The target was the bacterial thiamine biosynthesis protein ThiS.

Target sequence: MKLTVKLIGPLIYEGGFSEKALTLPGPMTAGELSAYVKIDKKRPTIITRNGKAVAAGDQLKDGDRVVISHIYSGG

Starting antibody Fv, with heavy (HC) and light (LC) chains each numbered sequentially: VH: EVQLVQSGAEVKKPGASVKVSCKASGYTFTYYSMHWVRQAPGQGLEWIGGIGLRNGYIVYRRKFQGRVTMTADTSTSTVYMELSSLRSEDTAVYYCARYDPGETFDVWGQGTLVTVSS VL: DVQVTQSPSSLSASVGDRVTITCRSSQSLSFSDIGNFLSWYLHKPGKAPQLLIYEASNRASGVPDRFSGSGSGTDFTLTISSLQPEDFATYYCMQEFDIPWTFGQGTKVEIK

Modelled complex:
């Protein structure tokens, strides 16, 4: 399964990239992808799939553009 | 309690290099990224780049690519910025700042004046 | 690159005045209509910058109530409801939505 992942703001320092095309070993949910790209499970995040927010349990599909952003904890 | 303490002022000639240190205390060093920002006389703040302290990922602003090197020593909780091939335009106060995902650049070092004069 | 532009570049005001500074971004700083990757800093000569506002509208710890931030997307405002003598400084907005992270050019606030 092939998709593109973009990291917003400071998450680039966790994942080690800003935007990357990935070939995944198999089907993944949004939450599994976040862990796969090494975002700390303890960090609150929001994930979009093709511009629409998704839950961690939502399935990703081939060709998706996934964006992951942190959530400000002080707000 | 949380502090960033920078090394002292430097005077350099064009073509030389300078290495500024930033020692962190009072927090878990590897949870944050550390960034460098400078202000030249009469000008605004300019982001130079940052280093993620968990995995060593580094981003430099393009204009500094090839002249700037950021490193960290986890055992002393210290980040370094080295700027080479100095020009008079590099005269500035250089600040380190930690980035807190909860409150952005919440803690700054006191600044280090680097003067480049012919 | 994402650019942020402040207005005005400078202003003079009296103690007690309401001061408004704007910051406009070349692209939206909102992600999925959630959050705004814009912060405001105060900078006085000889001192380190100080965080005032994060996520466009949240006051940082220890920042007086007279400072407030507003706006979303591309247009943001810092307001000082009643200017105090200690508020003379240069104010900067910064975006951290995308690299390179960029500051506005600054707004110098001078007390009459």
């Amino acid at each position: 399964m092939k998709l593109t992942v973009k990291l917003i703001g400071p998450l680039i320092y966790e994942g080690g990239f800003s935007e990357k095309a990935l070939t995944l070993p198999g089907p993944m949910t949004a939450g599994e992808l976040s862990a796969y790209v090494k975002i700390d499970k303890k960090r609150p995040t929001i994930i979009t799939r093709n511009g629409k927010a998704v839950a961690a349990g939502d399935q990703l599909k081939d060709g998706d553009r996934v964006v992951i952003s942190h959530i400000y904890s002080g707000g | 309690e949380v502090q960033l303490v920078q090394s002292g002022a430097e005077v350099k000639k064009p073509g030389a290099s300078v290495k500024v240190s930033c020692k962190a205390s009072g927090y878990t060093f590897t949870y944050y990224s550390m960034h460098w920002v400078r202000q030249a006389p009469g000008q605004g703040l300019e982001w130079i780049g940052g280093i993620g302290l968990r995995n060593g990922y580094i981003v430099y602003r393009r204009k500094f690519q090839g002249r700037v090197t950021m490193t960290a020593d986890t055992s002393t909780s210290t980040v370094y910025m080295e700027l080479s091939s100095l020009r008079s335009e590099d005269t500035a106060v250089y600040y380190c700042a930690r980035y807190d995902p909860g409150e952005t650049f919440d803690v700054w070092g006191q600044g280090t004046l680097v003067t480049v004069s012919s | 690159d994402v650019q942020v532009t402040q207005s005005p570049s400078s202003l003079s005001a009296s103690v007690g005045d309401r001061v408004t500074i704007t910051c406009r971004s070349s692209q939206s700083l909102s992600f999925s209509d959630i959050g705004n990757f814009l912060s405001w800093y105060l900078h006085k000569p000889g001192k380190a910058p100080q965080l005032l506002i994060y996520e466009a509208s949240n006051r940082a710890s220890g920042v007086p109530d007279r400072f407030s931030g507003s706006g979303s997307g591309t247009d943001f405002t810092l307001t000082i409801s009643s200017l105090q003598p200690e508020d003379f400084a240069t104010y900067y907005c910064m975006q951290e939505f995308d690299i390179p992270w960029t500051f506005g050019q600054g707004t110098k606030v001078e007390i009459k």

All structures and effects on binding described here came from computation, not from experiment.

## Design 1: LC G35V

The replacement LC G35V was predicted to improve binding greatly over the starting design. The glycine, in CDR-L1, had made no consistent contact, whereas valine packed against target Ile71 and Tyr72. A small, branched hydrophobic side chain probably covered nonpolar surface that glycine had left exposed. The replacement was carried forward.

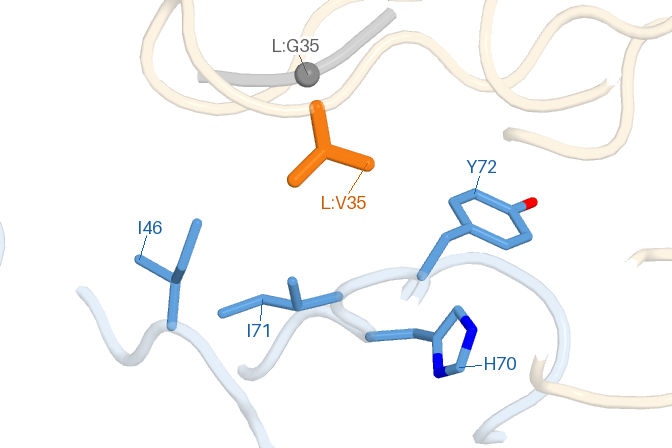
LC G35V, with the old residue in gray, the new in orange, and target Ile46, His70, Ile71 and Tyr72 in blue. These views use one predicted model apiece and draw its polar contacts as dashes; the text goes by what most predictions agree on, which may be fewer bonds.

## Design 2: HC H35W + HC G50W + LC F31A

Relative to the best design so far, HC H35W + HC G50W + LC F31A was expected to reduce affinity sharply. HC His35 had rested on target Tyr13, with HC Gly50 close by, while LC Phe31 had covered target Ile8, Ile46, Thr48, Val67 and Ser69. No reliable binding arrangement emerged for the variant. Crowding by two tryptophans and loss of the phenyl ring were both plausible causes.

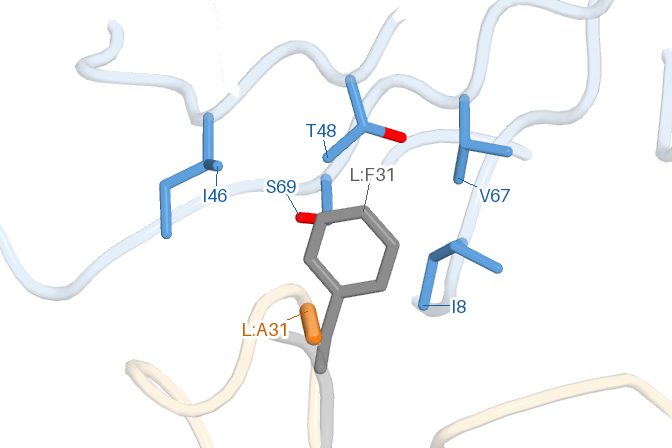
LC F31A beside target Ile8, Ile46, Thr48, Val67 and Ser69.

## Design 3: LC E55M

LC E55M, in CDR-L2, was predicted to impair binding severely. Methionine lay against target Tyr72, as glutamate had. Despite some new contacts elsewhere, three hydrogen bonds disappeared: HC Tyr99 to target Tyr72, HC Pro101 to target His70, and HC Gly102 to target Gly74. The carboxylate may have helped organize this polar network in a way that methionine could not.

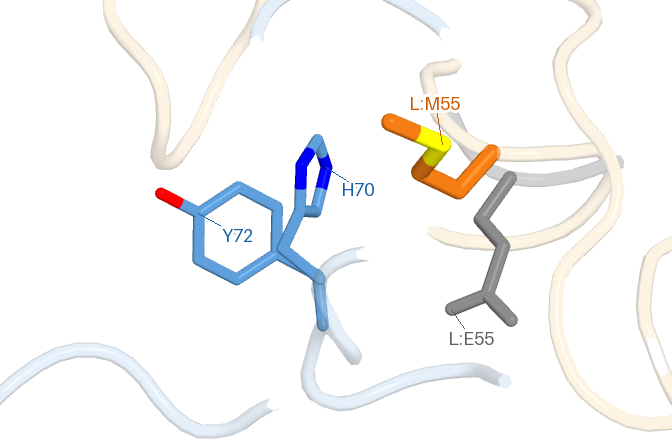
LC E55M with target His70 and Tyr72.

## Design 4: HC P101I + LC E96D

Enhanced affinity was expected from HC P101I + LC E96D, and both replacements were kept. In CDR-H3, proline had contacted target Arg43 and formed a backbone hydrogen bond to His70. Isoleucine lacked that bond but packed against target Pro10, Leu11, Arg43 and His70. In CDR-L3, the shorter aspartate lost glutamate's hydrogen bond to target Tyr72. Broader packing may have outweighed the lost bonds, although neither replacement was tested alone.

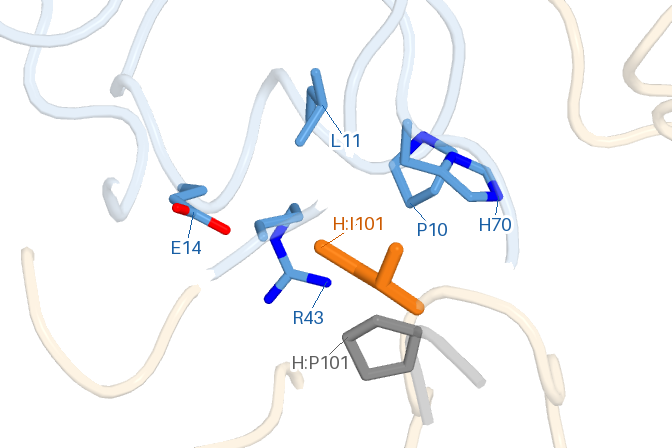
HC P101I among target Pro10, Leu11, Glu14, Arg43 and His70.

## Design 5: HC I101L + HC E103T + LC I99T

The combination HC I101L + HC E103T + LC I99T was predicted to improve binding and became the best design so far. Leucine kept isoleucine's partners, reached target Glu14 and restored the backbone hydrogen bond to target His70. HC Thr103 met target Gly74, where glutamate had found no lasting partner, while LC residue 99 only grazed target Ile12 in either form. HC Tyr99 and HC Gly102 also gained hydrogen bonds to target Tyr72 and Ser73, respectively, suggesting that the replacements together seated CDR-H3 better.

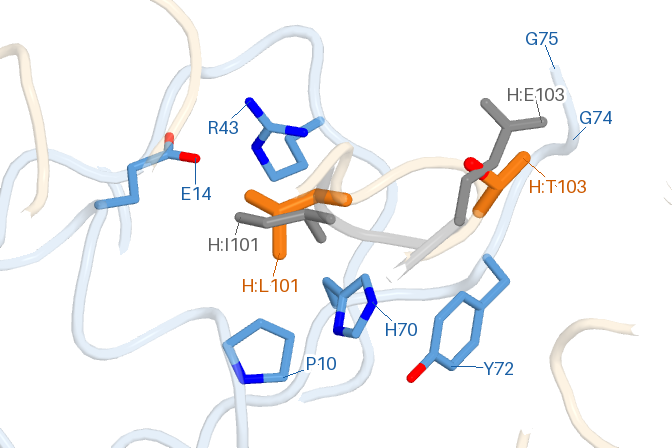
HC I101L + HC E103T with target Pro10, Glu14, Arg43, His70, Tyr72, Gly74 and Gly75.

## Design 6: HC L101G

HC L101G was expected to reduce affinity. Leucine had spanned target Pro10, Leu11, Glu14, Arg43 and His70, but glycine only brushed the target segment from His70 to Ser73. This single replacement supported a role for a hydrophobic side chain here, though glycine may also have loosened the loop.

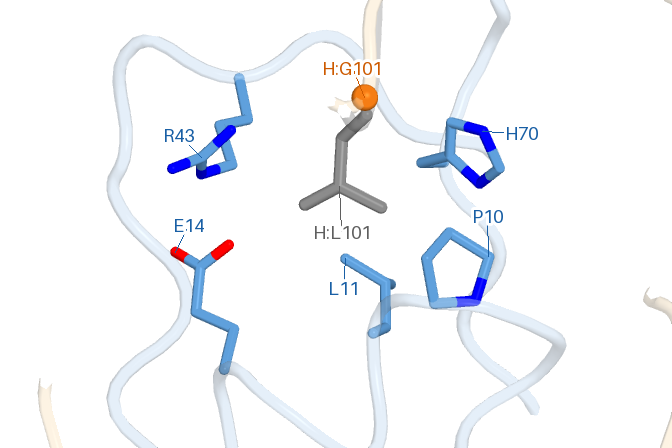
HC L101G with target Pro10, Leu11, Glu14, Arg43 and His70.

## Design 7: LC I34R + LC Y54N + LC F97T

Binding was predicted to be impaired by LC I34R + LC Y54N + LC F97T. Arginine contacted target Ile71 in place of Ile46. In the framework, asparagine gave up most of tyrosine's contact with target Tyr72 and Gly74. In CDR-L3, threonine preserved the backbone hydrogen bond to target Gly9 but lost the packing on Ile8. Each replacement removed a nonpolar contact, so any of them could have contributed.

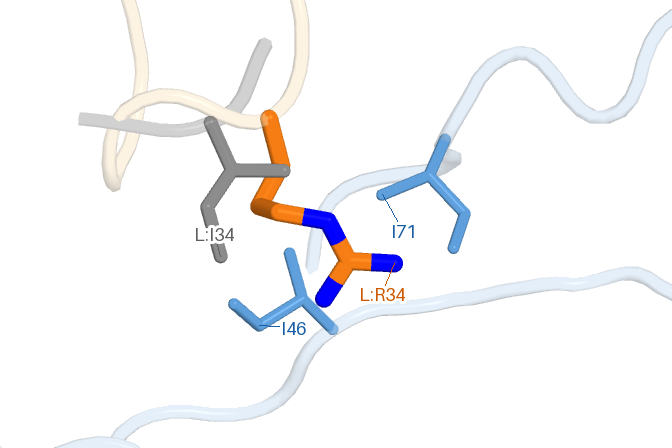
LC I34R near target Ile46 and Ile71.

## Design 8: HC T103A + LC D96K + LC T99V

A large reduction in affinity was expected for HC T103A + LC D96K + LC T99V. LC Asp96 hydrogen-bonded to target Tyr72 in the best design so far, whereas lysine lay against target Pro10. Alanine lost threonine's contact with target Gly74, and LC residue 99 remained at the fringe of target Ile12. Placing a positive charge beside a nonpolar residue was a plausible cause, but its effect was not isolated.

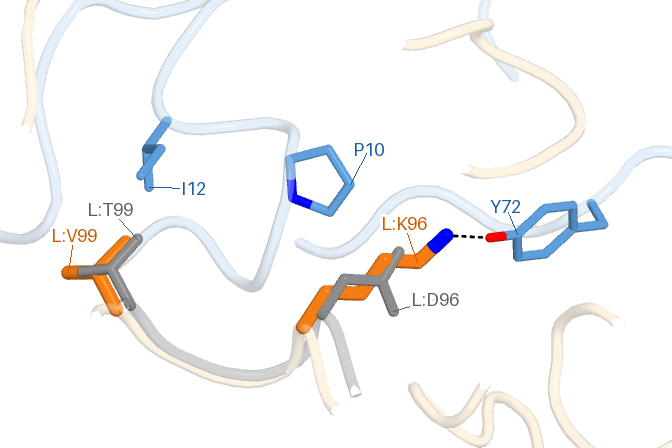
LC D96K + LC T99V with target Pro10, Ile12 and Tyr72.

## Design 9: HC Y57Q + LC S61F

The pair HC Y57Q + LC S61F was predicted to impair binding markedly. HC Tyr57, in CDR-H2, had lain across target Ile12, Tyr13, Gly16 and Phe17, where a helix gives way to a loop. Glutamine retained only Tyr13 and Gly16 of these partners. Since LC residue 61 made no steady contact before or after, loss of the broad aromatic face was the likelier explanation.

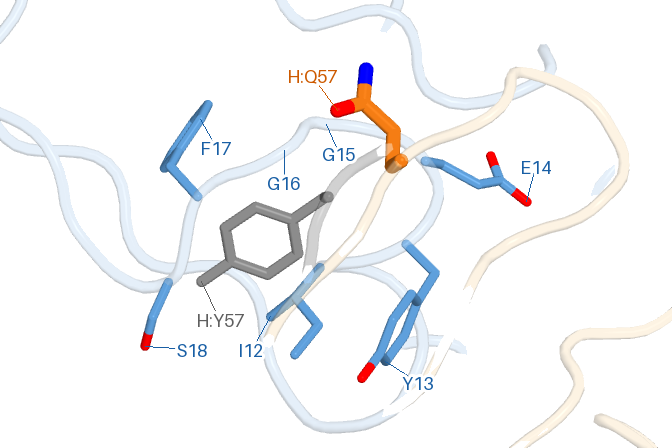
HC Y57Q along the target segment from Ile12 to Ser18.

## Design 10: HC L101V + LC Y54H

HC L101V + LC Y54H left predicted binding essentially unchanged and was not adopted. Valine still met target Pro10, Arg43 and His70, though it no longer reached Leu11 or Glu14. Histidine stayed on target Tyr72 but lost Gly74. A smaller aliphatic group and a smaller ring apparently sufficed, perhaps helped by added contacts between LC Val35 and target His70 and Ile71.

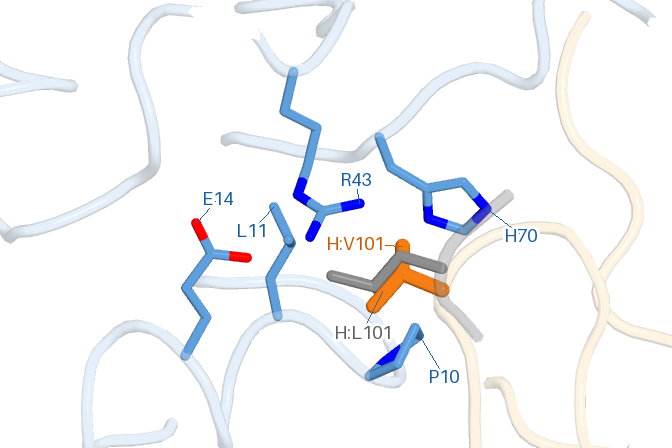
HC L101V beside target Pro10, Leu11, Glu14, Arg43 and His70.

## Design 11: LC F31H + LC Y54Q

Together, LC F31H + LC Y54Q were expected to reduce affinity greatly. Histidine kept all of phenylalanine's partners on the target strands, added Ile68 and hydrogen-bonded to target Thr48 and Ser69. Glutamine, unlike tyrosine, scarcely reached target Tyr72. Additional hydrogen bonds need not help, because a polar group must shed water to become buried. That cost, the missing ring at LC position 54, or both could have accounted for the result.

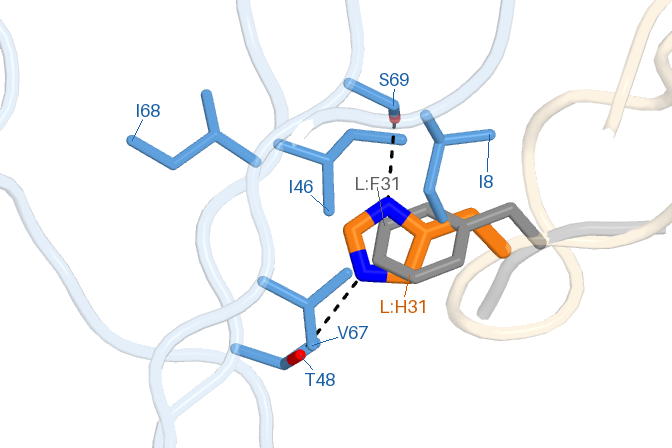
LC F31H against target Ile8, Ile46, Thr48, Val67, Ile68 and Ser69.

## Design 12: HC Y99F + LC I34V

No appreciable change in affinity was expected from HC Y99F + LC I34V, and the pair was not kept. Phenylalanine maintained the packing on target Pro10 without tyrosine's hydrogen bond to target Tyr72. Valine, like isoleucine, touched target Ile46. With these nonpolar contacts preserved, the hydroxyl group appeared dispensable.

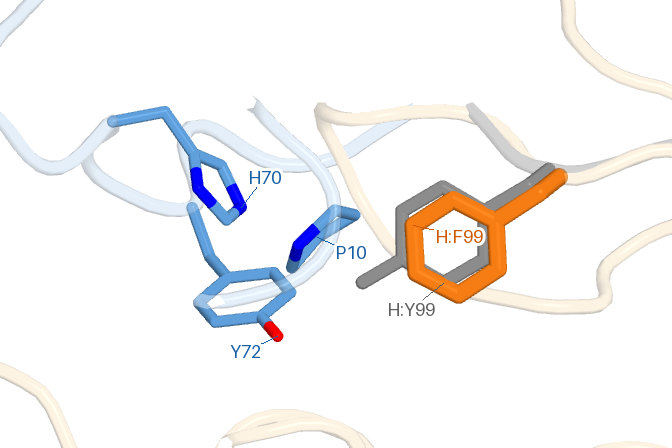
HC Y99F with target Pro10, His70 and Tyr72.

## Design 13: HC Y31E

HC Y31E was predicted to have little effect on binding and was not carried forward. Neither tyrosine in the best design so far nor the new glutamate engaged the target consistently. This probably explained why the CDR-H1 position tolerated such different shapes and charges.

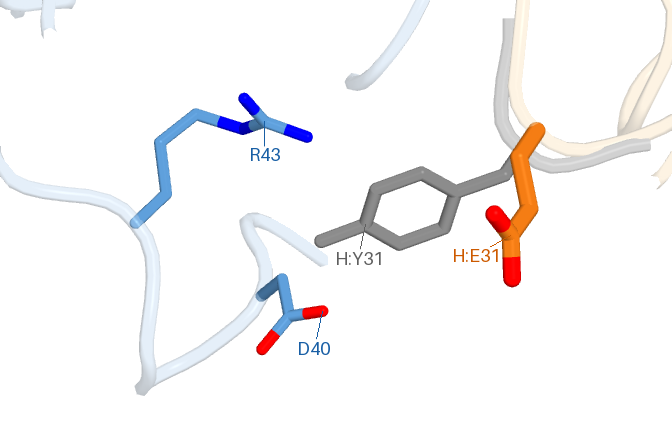
HC Y31E with target Asp40 and Arg43.

## Design 14: HC G102T + LC F31Q + LC V35W

The set HC G102T + LC F31Q + LC V35W was predicted to impair binding severely. Threonine exchanged glycine's backbone hydrogen bonds with target Ser73 and Gly74 for contacts with Tyr72. Glutamine retained only target Ser69 from the patch that phenylalanine had covered. Tryptophan reached target His70 and Ile71 as well as valine's partner, Tyr72. The uncovered hydrophobic patch and altered backbone pairing were likely liabilities, although the bulk of tryptophan could also have mattered.

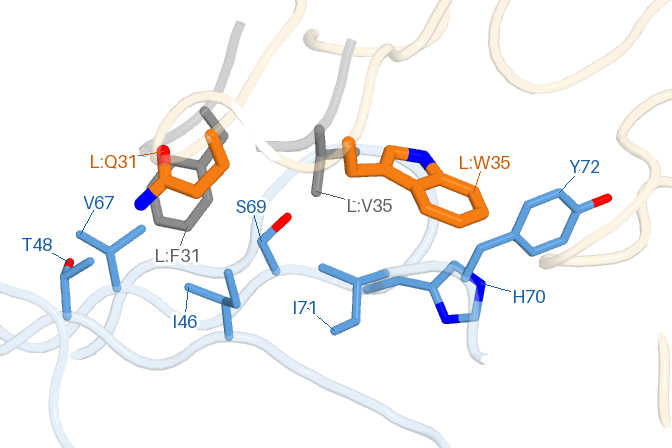
LC F31Q + LC V35W with target Ile46, Thr48, Val67 and Ser69 through Tyr72.

## Design 15: HC S33K + HC G50P + HC T103I

Affinity was expected to fall steeply with HC S33K + HC G50P + HC T103I. Lysine lost serine's contact with target Tyr13, while proline pressed on that same tyrosine, which glycine had hardly touched. Isoleucine lacked threonine's contact with target Gly74. In CDR-H2, HC Arg54 also lost its hydrogen bonds to the target backbone and HC Tyr57 left target Ile12, suggesting a disturbed fit around the target helix.

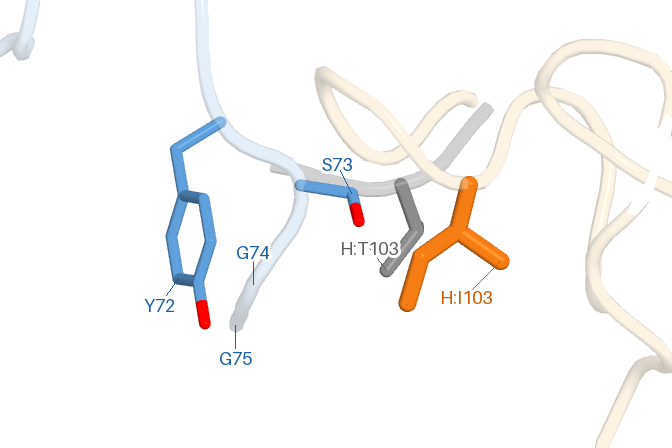
HC T103I beside target Tyr72, Ser73, Gly74 and Gly75.

## Design 16: HC Y57S + HC V59I

HC Y57S + HC V59I was predicted to impair binding strongly. Of tyrosine's partners, serine kept only target Tyr13, hydrogen-bonding to its backbone. Isoleucine extended valine's contact with target Tyr13 to Ile12 and Phe17, yet apparently could not stand in for the missing ring. As in design 9, the result pointed to the value of aromatic packing at HC position 57.

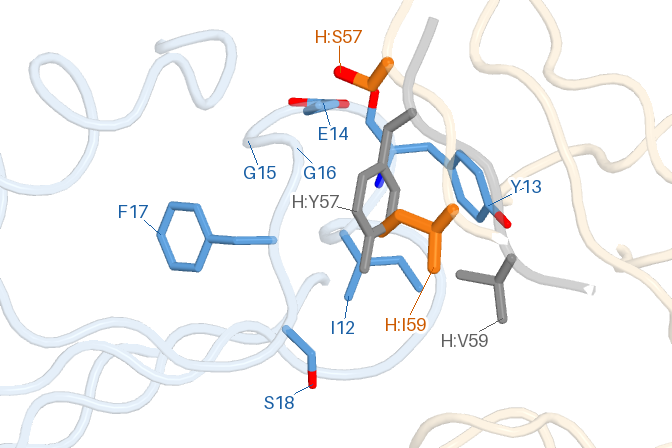
HC Y57S + HC V59I along the target segment from Ile12 to Ser18.

## Design 17: HC T103I

On its own, HC T103I was expected to leave affinity about the same, and it was not retained. Isoleucine contacted target Gly74, as threonine had, and also reached Gly75. This tolerance suggested that the large predicted loss in design 15 arose mainly from HC S33K, HC G50P or both.

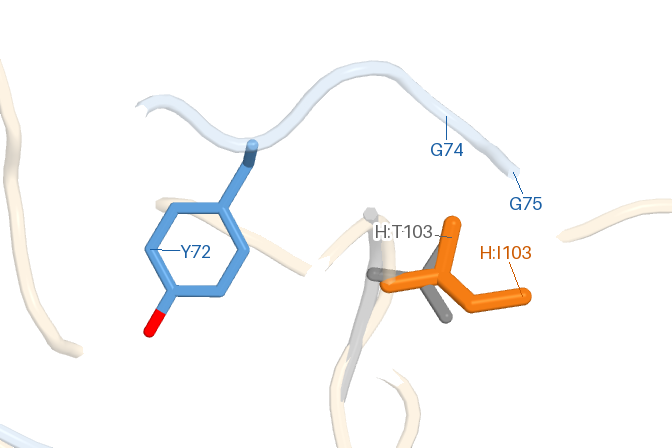
HC T103I with target Tyr72, Gly74 and Gly75.

## Design 18: LC I34L + LC Y54N + LC F97H

Impaired binding was predicted for LC I34L + LC Y54N + LC F97H. Leucine kept target Ile46 and added Ile71, and histidine preserved phenylalanine's contacts with target Ile8 and Gly9. Asparagine, however, lost tyrosine's packing on target Tyr72 and Gly74. This was the clearest local loss and echoed design 7, although placing a more polar ring against target Ile8 may also have carried a cost.

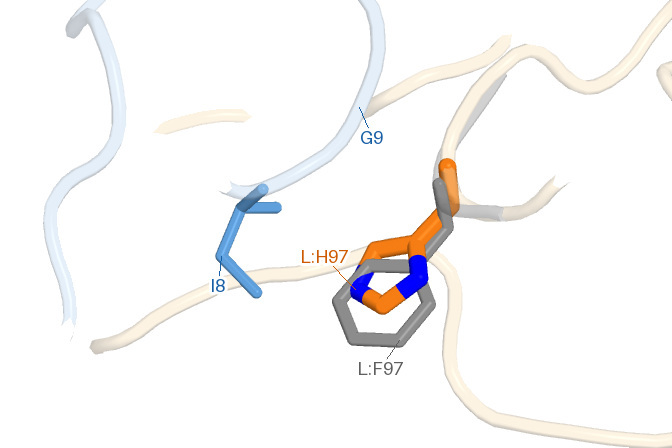
LC F97H next to target Ile8 and Gly9.

## What the predictions favored

Design 5 was the best overall and was expected to have greatly enhanced affinity relative to the start. It carried HC P101L + HC E103T + LC G35V + LC E96D + LC I99T, and its interface was modelled with confidence.

Final sequence: VH: EVQLVQSGAEVKKPGASVKVSCKASGYTFTYYSMHWVRQAPGQGLEWIGGIGLRNGYIVYRRKFQGRVTMTADTSTSTVYMELSSLRSEDTAVYYCARYDLGTTFDVWGQGTLVTVSS VL: DVQVTQSPSSLSASVGDRVTITCRSSQSLSFSDIVNFLSWYLHKPGKAPQLLIYEASNRASGVPDRFSGSGSGTDFTLTISSLQPEDFATYYCMQDFDTPWTFGQGTKVEIK

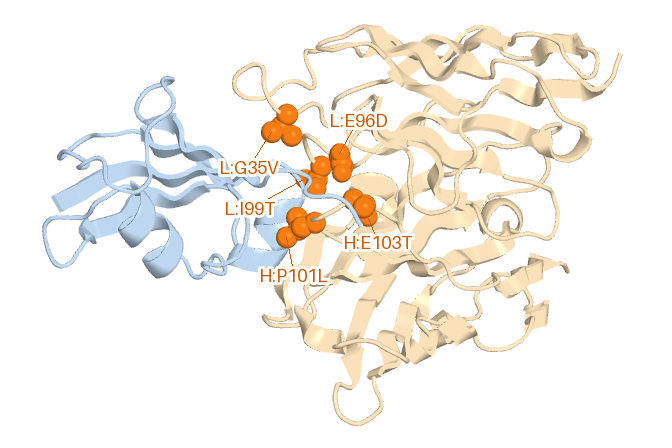
The final complex, with the target in pale blue, the binder in pale orange and side chains that differ from the start as orange spheres.

The predictions favored nonpolar coverage of the target's strands and helix. On the strands, LC Phe31 covered the patch around target Ile8, Ile46 and Val67, with LC Phe37 and LC Phe97 also on Ile8. At the helix, HC Tyr57 lay over target Ile12 and Tyr13, and LC Trp101 met target Pro10 and Tyr13. An aliphatic side chain at HC position 101 bridged helix and strand, with leucine preferred to glycine and valine tolerated in one combination.

Around target Tyr72 and the tail beyond it, the predictions favored valine over glycine at LC position 35, a ring at LC position 54, and acidic residues at LC positions 55 and 96. HC Gly102 supplied backbone hydrogen bonds to the tail. HC positions 31 and 103 allowed more freedom.

The predictions argued against methionine at LC position 55, small or polar substitutes for LC Phe31 and HC Tyr57, a positive charge at LC position 96, and added bulk at HC positions 33, 35 and 50 around target Tyr13. All but the first of these cautions rested on combined replacements, so they were less certain for any single position.